# A nanobody interface with a bacterial DUF4279 protein

The target is a bacterial DUF4279 domain-containing protein.

Target sequence: MINMNSRKTLRSSDYEGCEECRVSLLIYLNEYIHPDEVSNILQLEPTKKNIIGTVVTNSLGRTRKITVAGWFLSSEKYVQSKDIRDHLDWLLRKILPSKNGLIQLQNIQGIQMRIECDWWAISTRGPTLWPEQMKIMADLNLECTFNISFYGSKD

Starting nanobody, numbered sequentially along the chain: QGQLVESGGGLVQPGGSLRLSCADAGSSFPILSMGWYRQAPGKERELVARILLGKYIYYADFVKGRFTISRDNAKSTLYLQMNSLKPEDTAMYYCAKVVILTDGSAKQYWGQGTRVTVSA

Structure prediction before any mutation:
């Protein structure tokens, strides 16, 4: 019995004020857990892994070693919407079956886990979330961080 | 904190099998993981196989289905069944456990190791 309250902001795949957005589950690991073990626990494959000791090079040719392992699942290549709610629905649908594994990981010291909403803004209007999405994140014990980059204002 | 004692190593021909055992004398703290590592002369110690949270099993890629890790909880003993052994499996094999201390931090403990030699 879902209440379709008319006060909800309507979905729009071309959401005004957004140039680009994506949602990711970010899991940062301690030195005793390998990202592939997270895949086994969650029964999910990440879109990106950070493996301790891997050398990465930036566009300026500077190198560094990865010192913190990570397991990341991003909507970037799977959802083509400027409405962050589409990205969040996609992510939540994928990770909800893994609730027990997520909670087990959260109980291990040194593991940090959150949902990150990346938002490239072209106006002062920001993203909208629905109550049912927030309820699911709370049930999964996941905080949500908004990483907002200002792309530019329209005059 | 209890000791880890490995046994079952030895000399075996290529294609042979060995079963390593690791007796855990007990732990005052919950166990996060138990596993097997190996170190060949001149090389760094590397993970072979691990059981995380008593349930989730990980094998290094070089294992390729030849080894099986298991634990007998009643005997507090970790096993590594090694089949189809190759000369490159020659190494000192170490048992390790990671426990969760009262402050929530993790700490790893090692056994003394058991030697495996695979030679024609």
């Amino acid at each position: 019995m879902i209440n379709m309250n008319s006060r909800k902001t309507l979905r729009s795949s071309d959401y005004e004020g957004c140039e680009e957005c994506r949602v990711s589950l970010l899991i940062y690991l301690n030195e005793y857990i390998h990202p592939d073990e997270v895949s086994n626990i969650l029964q999910l494959e990440p879109t990106k892994k950070n493996i301790i000791g891997t050398v990465v090079t930036n566009s300026l040719g500077r190198t560094r070693k990865i010192t913190v392992a990570g397991w990341f699942l991003s909507s970037e290549k799977y959802v083509q919407s400027k409405d962050i709610r589409d990205h969040l629905d996609w992510l939540l649908r994928k990770i909800l079956p893994s609730k027990n594994g997520l909670i087990q990981l959260q109980n291990i010291q040194g593991i940090q886990m959150r949902i990150e909403c990346d938002w490239w803004a072209i106006s002062t209007r920001g993203p909208t979330l629905w109550p049912e999405q927030m309820k699911i994140m709370a049930d999964l014990n996941l905080e949500c961080t908004f990483n907002i980059s200002f792309y530019g204002s329209k005059d | 904190q209890g000791q880890l004692v490995e046994s079952g190593g030895g000399l075996v021909q290529p294609g042979g099998s060995l079963r390593l055992s690791c007796a855990d004398a007990g732990s005052s703290f919950p166990i996060l993981s138990m596993g097997w590592y190996r170190q060949a002369p001149g090389k760094e110690r590397e993970l072979v196989a691990r059981i995380l949270l008593g349930k989730y099993i990980y094998y290094a890629d070089f294992v390729k289905g030849r080894f099986t890790i298991s634990r007998d909880n009643a005997k507090s003993t970790l096993y590594l069944q090694m089949n189809s052994l190759k000369p490159e499996d020659t190494a000192m094999y170490y048992c390790a456990k990671v426990v969760i201390l009262t402050d929530g931090s993790a700490k790893q403990y090692w056994g003394q190791g058991t030697r495996v030699t695979v030679s024609a």

All structures and outcomes described here are computed predictions, not measurements.

## CDR2 and CDR3 side chains

The first variant swaps the binder's arginine 50 to phenylalanine, tyrosine 56 to phenylalanine and isoleucine 57 to arginine, all in CDR2. In the starting design, the initial baseline, Arg50 hydrogen-bonds to the backbone of target Tyr32 and forms a salt bridge with target Glu37. Tyr56 lies against target Ile41 and Gln104, hydrogen-bonding to the latter, and the Ile57 backbone bonds to target Asn40. The modelled interaction gets much weaker, and no reliable pose emerges. Phenylalanine cannot supply the lost polar bonds, a plausible cause, though no single swap can be blamed.

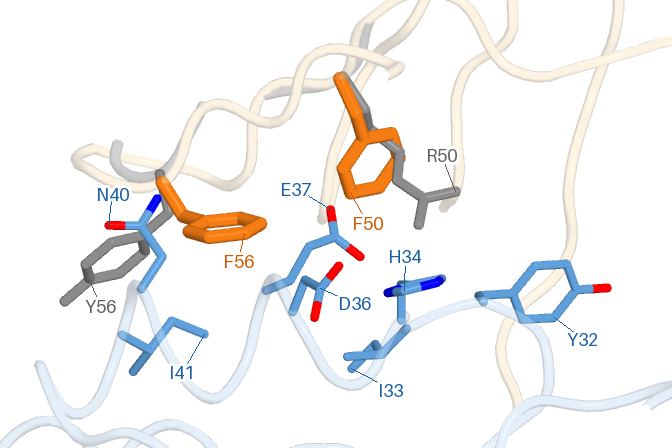
Binder tyrosine 56 and arginine 50 to phenylalanine, overlaid on the baseline pose, with old side chains gray, new ones orange and target residues, including Tyr32, Glu37 and Ile41, blue. These views use one predicted model apiece and draw its polar contacts as dashes; the text goes by what most predictions agree on, which may be fewer bonds.

In CDR3, binder glutamine 108, which rests against target Tyr32, changes to methionine. The modelled interaction stays about the same, and the swap is not kept. Met108 also touches Tyr32, suggesting that this contact does not need an amide.

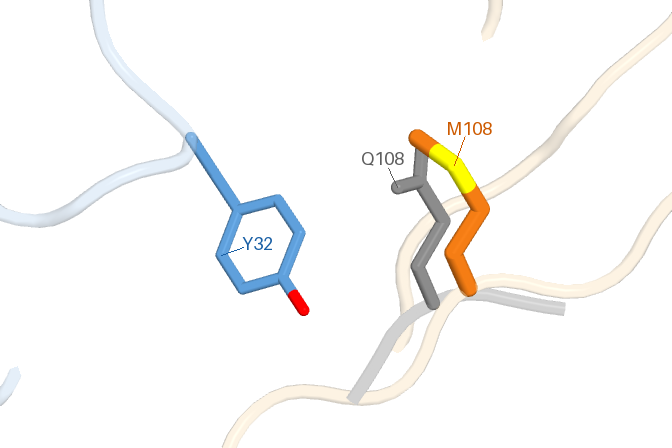
Binder glutamine 108 to methionine, beside target Tyr32.

The next swap is tyrosine 58 to histidine in CDR2, where the binder's ring lies against target Asp36 and Glu37. Predicted strength hardly changes, so the baseline stands. His58 keeps those neighbors and adds target His34, but the extra contact brings no evident benefit.

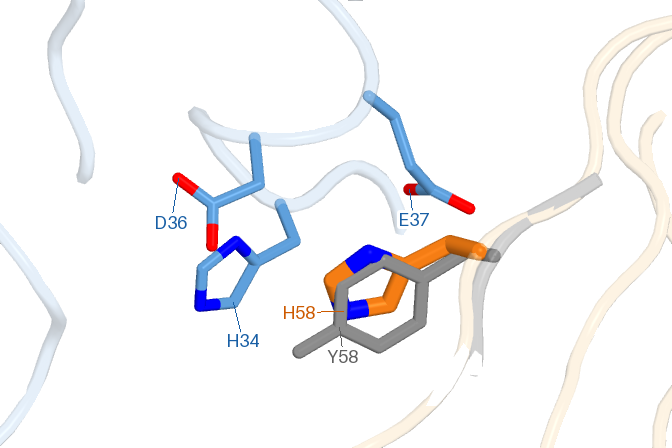
Binder tyrosine 58 to histidine, with target His34, Asp36 and Glu37.

Another variant combines binder arginine 50 to histidine with valine 98 to methionine and glycine 104 to tyrosine in CDR3. Arg50 bonds to target Tyr32 and Glu37, Val98 touches that same tyrosine, and Gly104 only grazes target Gln109. The result is a far weaker modelled interaction, with no dependable placement of the binder. Histidine is shorter than arginine and usually neutral, so it probably loses the salt bridge, but the added bulk in CDR3 may also matter.

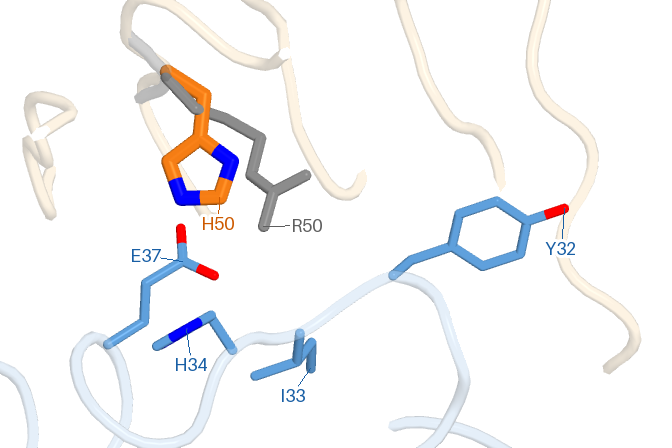
Binder arginine 50 to histidine, overlaid on the baseline pose near target Tyr32, Ile33, His34 and Glu37.

Binder glycine 104, at the fringe of target Gln109, next changes to asparagine alone. This leaves the modelled interaction essentially level, and glycine stays. Asn104 makes fuller contact with Gln109, so there seems to be room for a modest polar side chain, though no reward for it.

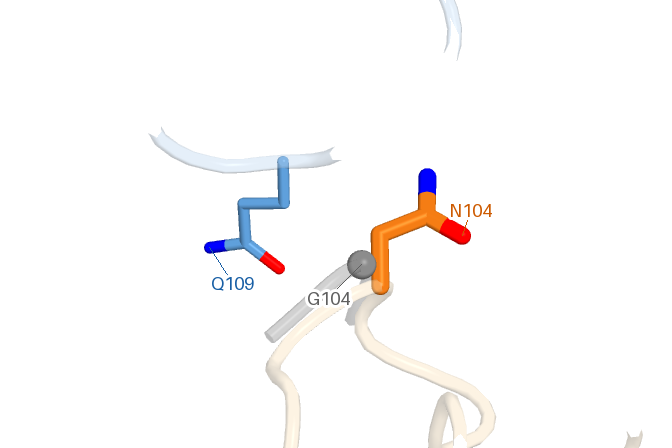
Binder glycine 104 to asparagine, beside target Gln109.

## CDR2 and the target helix around Glu37

Binder leucine 52, which sits against target Ile33 and Glu37, changes to lysine. The modelled interaction weakens sharply, and the pose becomes uncertain. Although lysine could in principle pair with Glu37, the likely cost is burying a charge beside nonpolar Ile33 while losing leucine's branched surface.

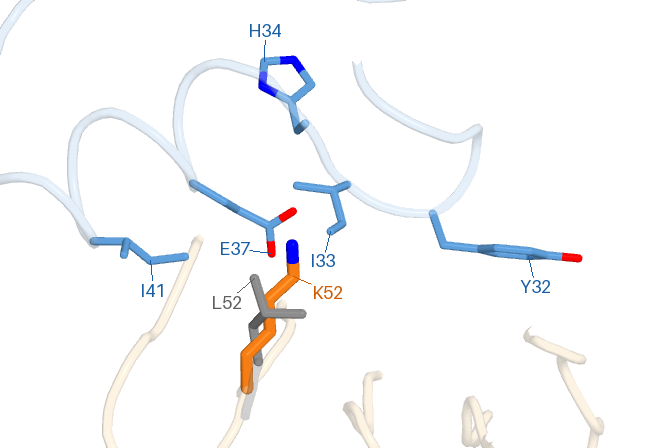
Binder leucine 52 to lysine, overlaid on the baseline pose near target Ile33, Glu37 and Ile41.

The following variant changes binder leucine 53 to isoleucine, tyrosine 56 to phenylalanine and valine 98 to threonine. Leu53 and Tyr56 both meet target Gln104, Tyr56 also touches target Ile41, and Val98 contacts target Tyr32. Together the swaps make the modelled interaction much weaker, leaving no trustworthy pose. Each is conservative on paper, yet they respectively move a branch point, remove a hydrogen-bonding hydroxyl and add polarity to a nonpolar contact. Any of these could contribute.

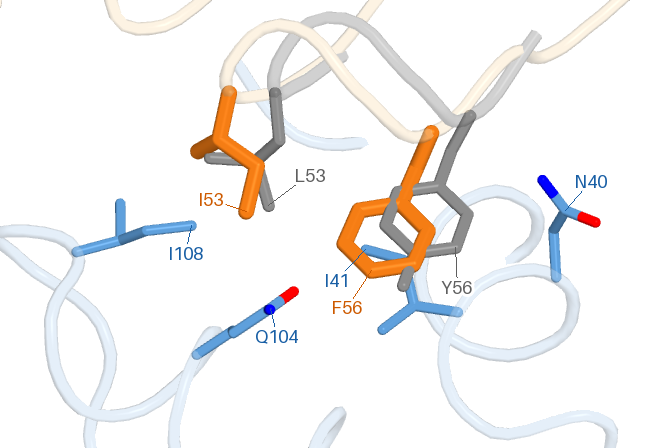
Binder tyrosine 56 to phenylalanine and leucine 53 to isoleucine, with target Asn40, Ile41, Gln104 and Ile108.

Binder tyrosine 58, lying against target Asp36 and Glu37, now changes to leucine. The modelled interaction gets stronger, and this variant becomes the baseline. Leu58 touches target His34 and Glu37 and leaves Asp36. Histidine also reaches His34 without a gain, so the advantage may lie in how a compact aliphatic group fits here compared with a flat, partly polar ring.

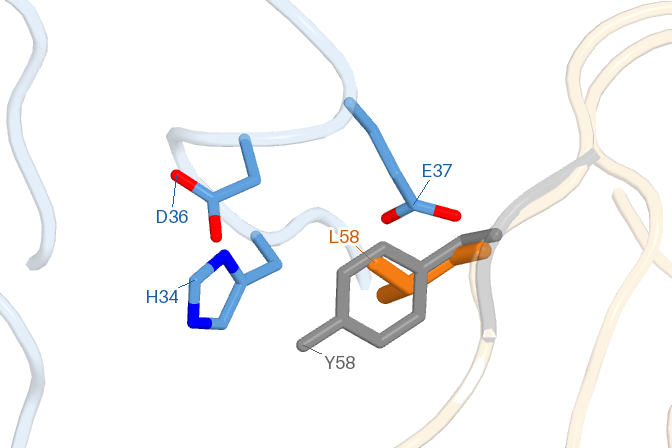
Binder tyrosine 58 to leucine, with target His34, Asp36 and Glu37.

On the Leu58 baseline, binder arginine 50 changes to aspartate. The arginine still bonds to the backbone of target Tyr32 and pairs with Glu37. A large drop in predicted strength follows, with no settled pose. Aspartate is short and negative, so it probably both loses the backbone bond and repels Glu37.

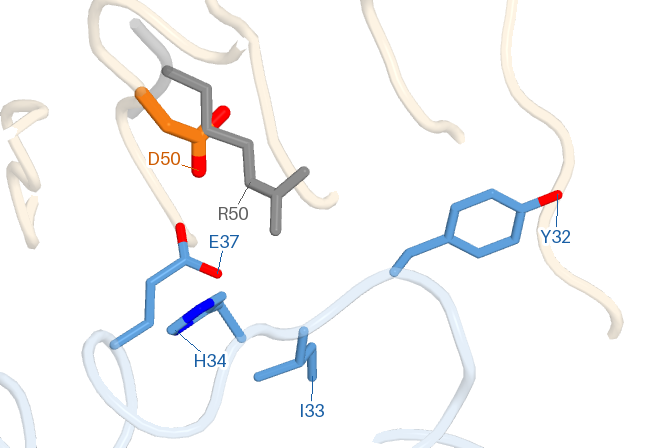
Binder arginine 50 to aspartate, with target Tyr32, Ile33, His34 and Glu37.

Next comes binder tyrosine 56 to glutamate. In this baseline the ring rests on target Asn40 and Ile41, and the residue hydrogen-bonds to target Gln104. The modelled interaction becomes far weaker, and the binder cannot be placed reliably. Glutamate can accept hydrogen bonds, but its charged group is presumably a poor cover for Ile41.

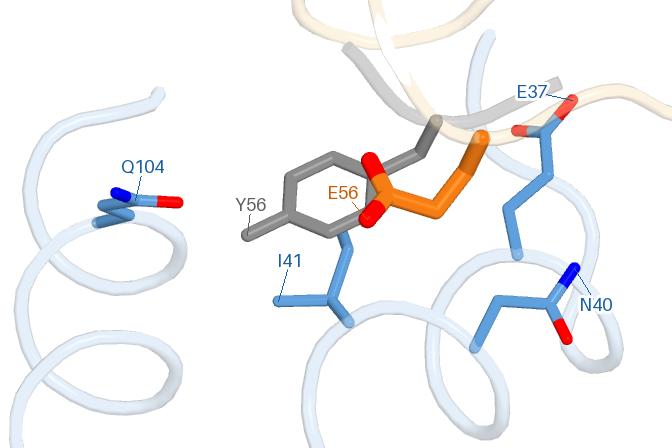
Binder tyrosine 56 to glutamate, with target Glu37, Asn40, Ile41 and Gln104.

The same tyrosine 56, with the same target partners, changes to tryptophan. Here the modelled interaction gets weaker, though less severely than with glutamate, and tyrosine stays. Trp56 still lies on target Asn40 and Ile41 but lacks the bond to Gln104. An aromatic ring apparently supplies the packing, while tyrosine's hydroxyl adds a useful polar link.

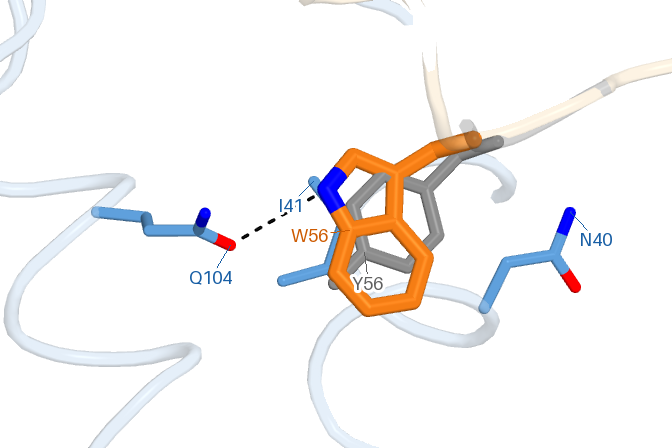
Binder tyrosine 56 to tryptophan, with target Asn40, Ile41 and Gln104.

## The target loops around Tyr32 and Gln109

One variant joins binder leucine 52 to proline, leucine 58 to valine and serine 105 to glutamine. Both leucines contact target Glu37, with Leu52 also on target Ile33 and Leu58 on target His34. In CDR3, the Ser105 backbone hydrogen-bonds to target Gln109. The modelled interaction is much weaker, and its geometry is unresolved. Proline may distort CDR2 and valine may fall short of its partners, but the effects cannot be separated.

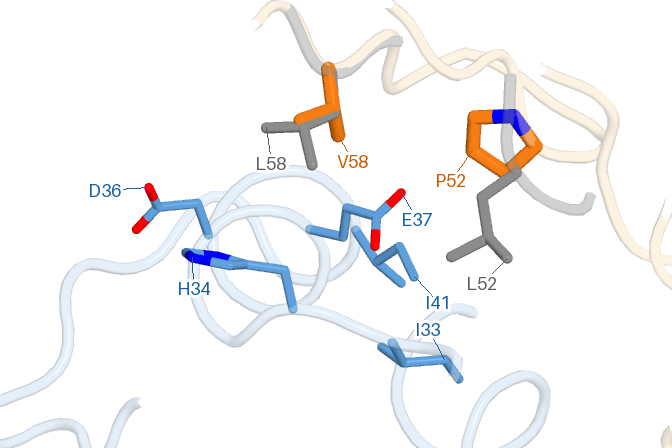
Binder leucine 52 to proline and leucine 58 to valine, overlaid on the baseline pose near target Ile33, His34 and Glu37.

The next changes binder leucine 32 to phenylalanine in CDR1, along with arginine 50 to histidine and leucine 53 to aspartate. Leu32 touches target Ile108, Arg50 holds target Tyr32 and Glu37, and Leu53 meets target Gln104. Predicted strength falls steeply, without a credible pose. Loss of the arginine could suffice, although a bulkier residue 32 or a charged residue 53 may add to the damage.

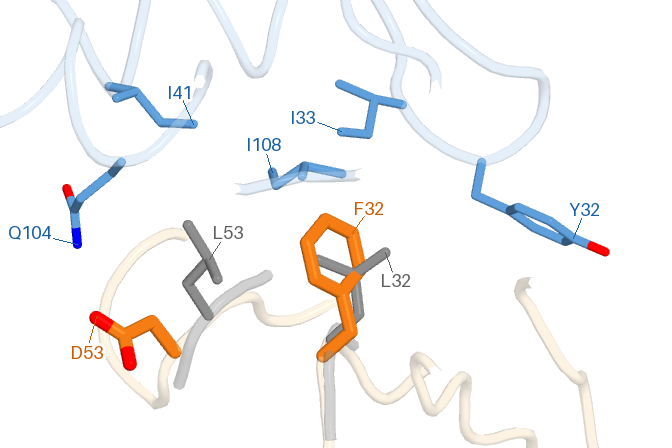
Binder leucine 32 to phenylalanine and leucine 53 to aspartate, overlaid on the baseline pose near target Gln104 and Ile108.

Binder glycine 104, which just brushes target Gln109, changes to tyrosine by itself. The modelled interaction gets far weaker, and no clear pose remains. So slight a contact does not explain the loss. Since asparagine is tolerated in the starting design, the ring may be too large, or the loop may need a backbone shape that glycine and asparagine adopt more readily.

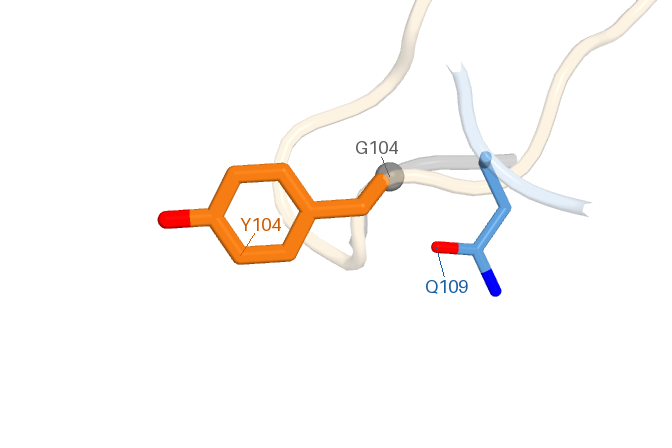
Binder glycine 104 to tyrosine, beside target Gln109.

A further variant swaps binder lysine 55 to arginine, leucine 58 to tyrosine and alanine 106 to leucine. Lys55 in CDR2 has no consistent target partner, Leu58 touches target His34 and Glu37, and Ala106 in CDR3 contacts target Tyr32. The modelled interaction strengthens, and all three swaps enter the baseline. Arg55 likewise makes no lasting contact, Tyr58 lies against target His34, Asp36 and Glu37 with a hydrogen bond to His34, and Leu106 rests on Tyr32. Leucine may cover that ring better than alanine does, but its contribution is not isolated.

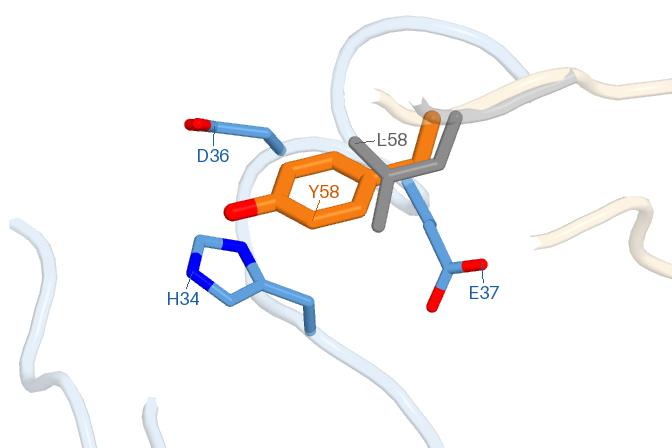
Binder leucine 58 to tyrosine, with target His34, Asp36 and Glu37.

With Arg55 and Leu106 in place, binder tyrosine 58 changes to leucine, replacing the ring that bonds to target His34 and touches Asp36 and Glu37. A stronger modelled interaction makes this the new baseline. Leu58 contacts His34 and Glu37 without the hydrogen bond. Leucine thus outranks tyrosine in both backgrounds, suggesting that fit matters more here than that bond, and that the preceding gain comes from Arg55, Leu106 or both.

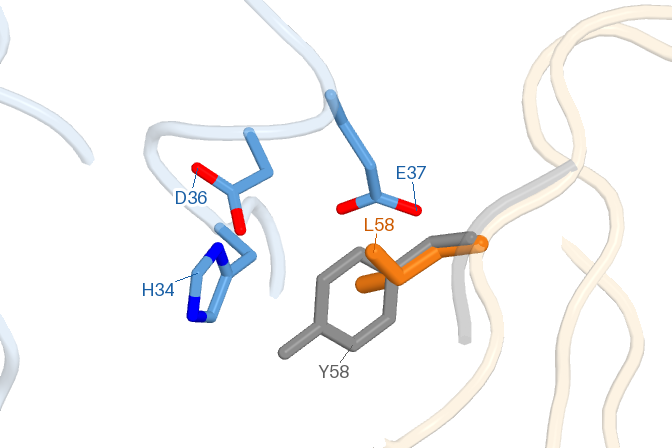
Binder tyrosine 58 to leucine, beside target His34, Asp36 and Glu37.

Another variant changes binder arginine 50 to lysine, serine 105 to leucine and leucine 106 to isoleucine. Arg50 bonds to target Tyr32 and Glu37, the Ser105 backbone bonds to target Gln109, and Leu106 lies on Tyr32. The modelled interaction gets much weaker, and the baseline is retained. Lys50 keeps both the hydrogen bond and the salt bridge while pressing against Glu37, Ile106 touches Tyr32 and Gln109, and Leu105 has no persistent contact. The lost backbone bond hints at a shifted CDR3, though lysine may also be an imperfect substitute for arginine.

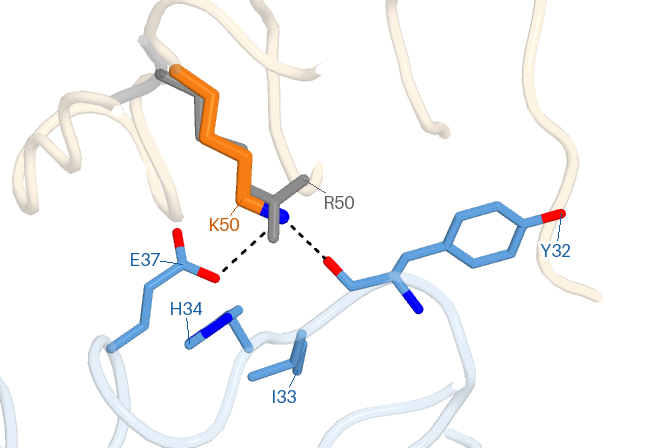
Binder arginine 50 to lysine, with target Tyr32, Ile33, His34 and Glu37.

## The interface as a whole

The best design differs from the start by lysine 55 to arginine, tyrosine 58 to leucine and alanine 106 to leucine. Its modelled interaction is far stronger than the starting design's, and its interface is predicted with confidence.

Final sequence: QGQLVESGGGLVQPGGSLRLSCADAGSSFPILSMGWYRQAPGKERELVARILLGRYILYADFVKGRFTISRDNAKSTLYLQMNSLKPEDTAMYYCAKVVILTDGSLKQYWGQGTRVTVSA

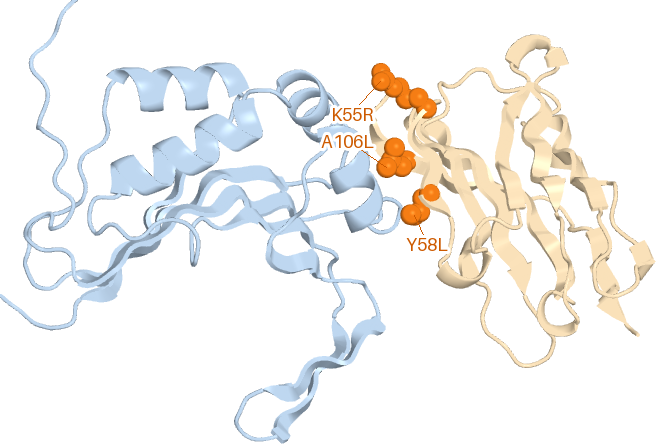
The whole final complex, with the target pale blue, the binder pale orange and side chains that differ from the start as orange spheres.

The predictions favor a binder anchored through CDR2. Arg50 supplies a long, positive side chain for target Glu37 and the Tyr32 backbone, while Tyr56 offers a ring to target Asn40 and Ile41 and a hydrogen bond to target Gln104. Leucine suits position 52, beside target Ile33, and position 58, beside target His34.

Around this core, binder Val98, Leu106 and Gln108 meet target Tyr32, and the Ser105 backbone bonds to target Gln109. Binder Leu32 and Leu53 provide nonpolar contact with target Ile108 and Gln104, respectively. Apart from position 108, which accepts methionine, these are changed only in combinations, so their preferences are less certain, as is the role of Arg55.

The predictions argue against a negative charge at binder position 50 or 56, lysine at 52, tryptophan at 56 and tyrosine at 104. They favor preserving the polar bonds of Arg50 and Tyr56 and surrounding them with well-fitted aliphatic side chains.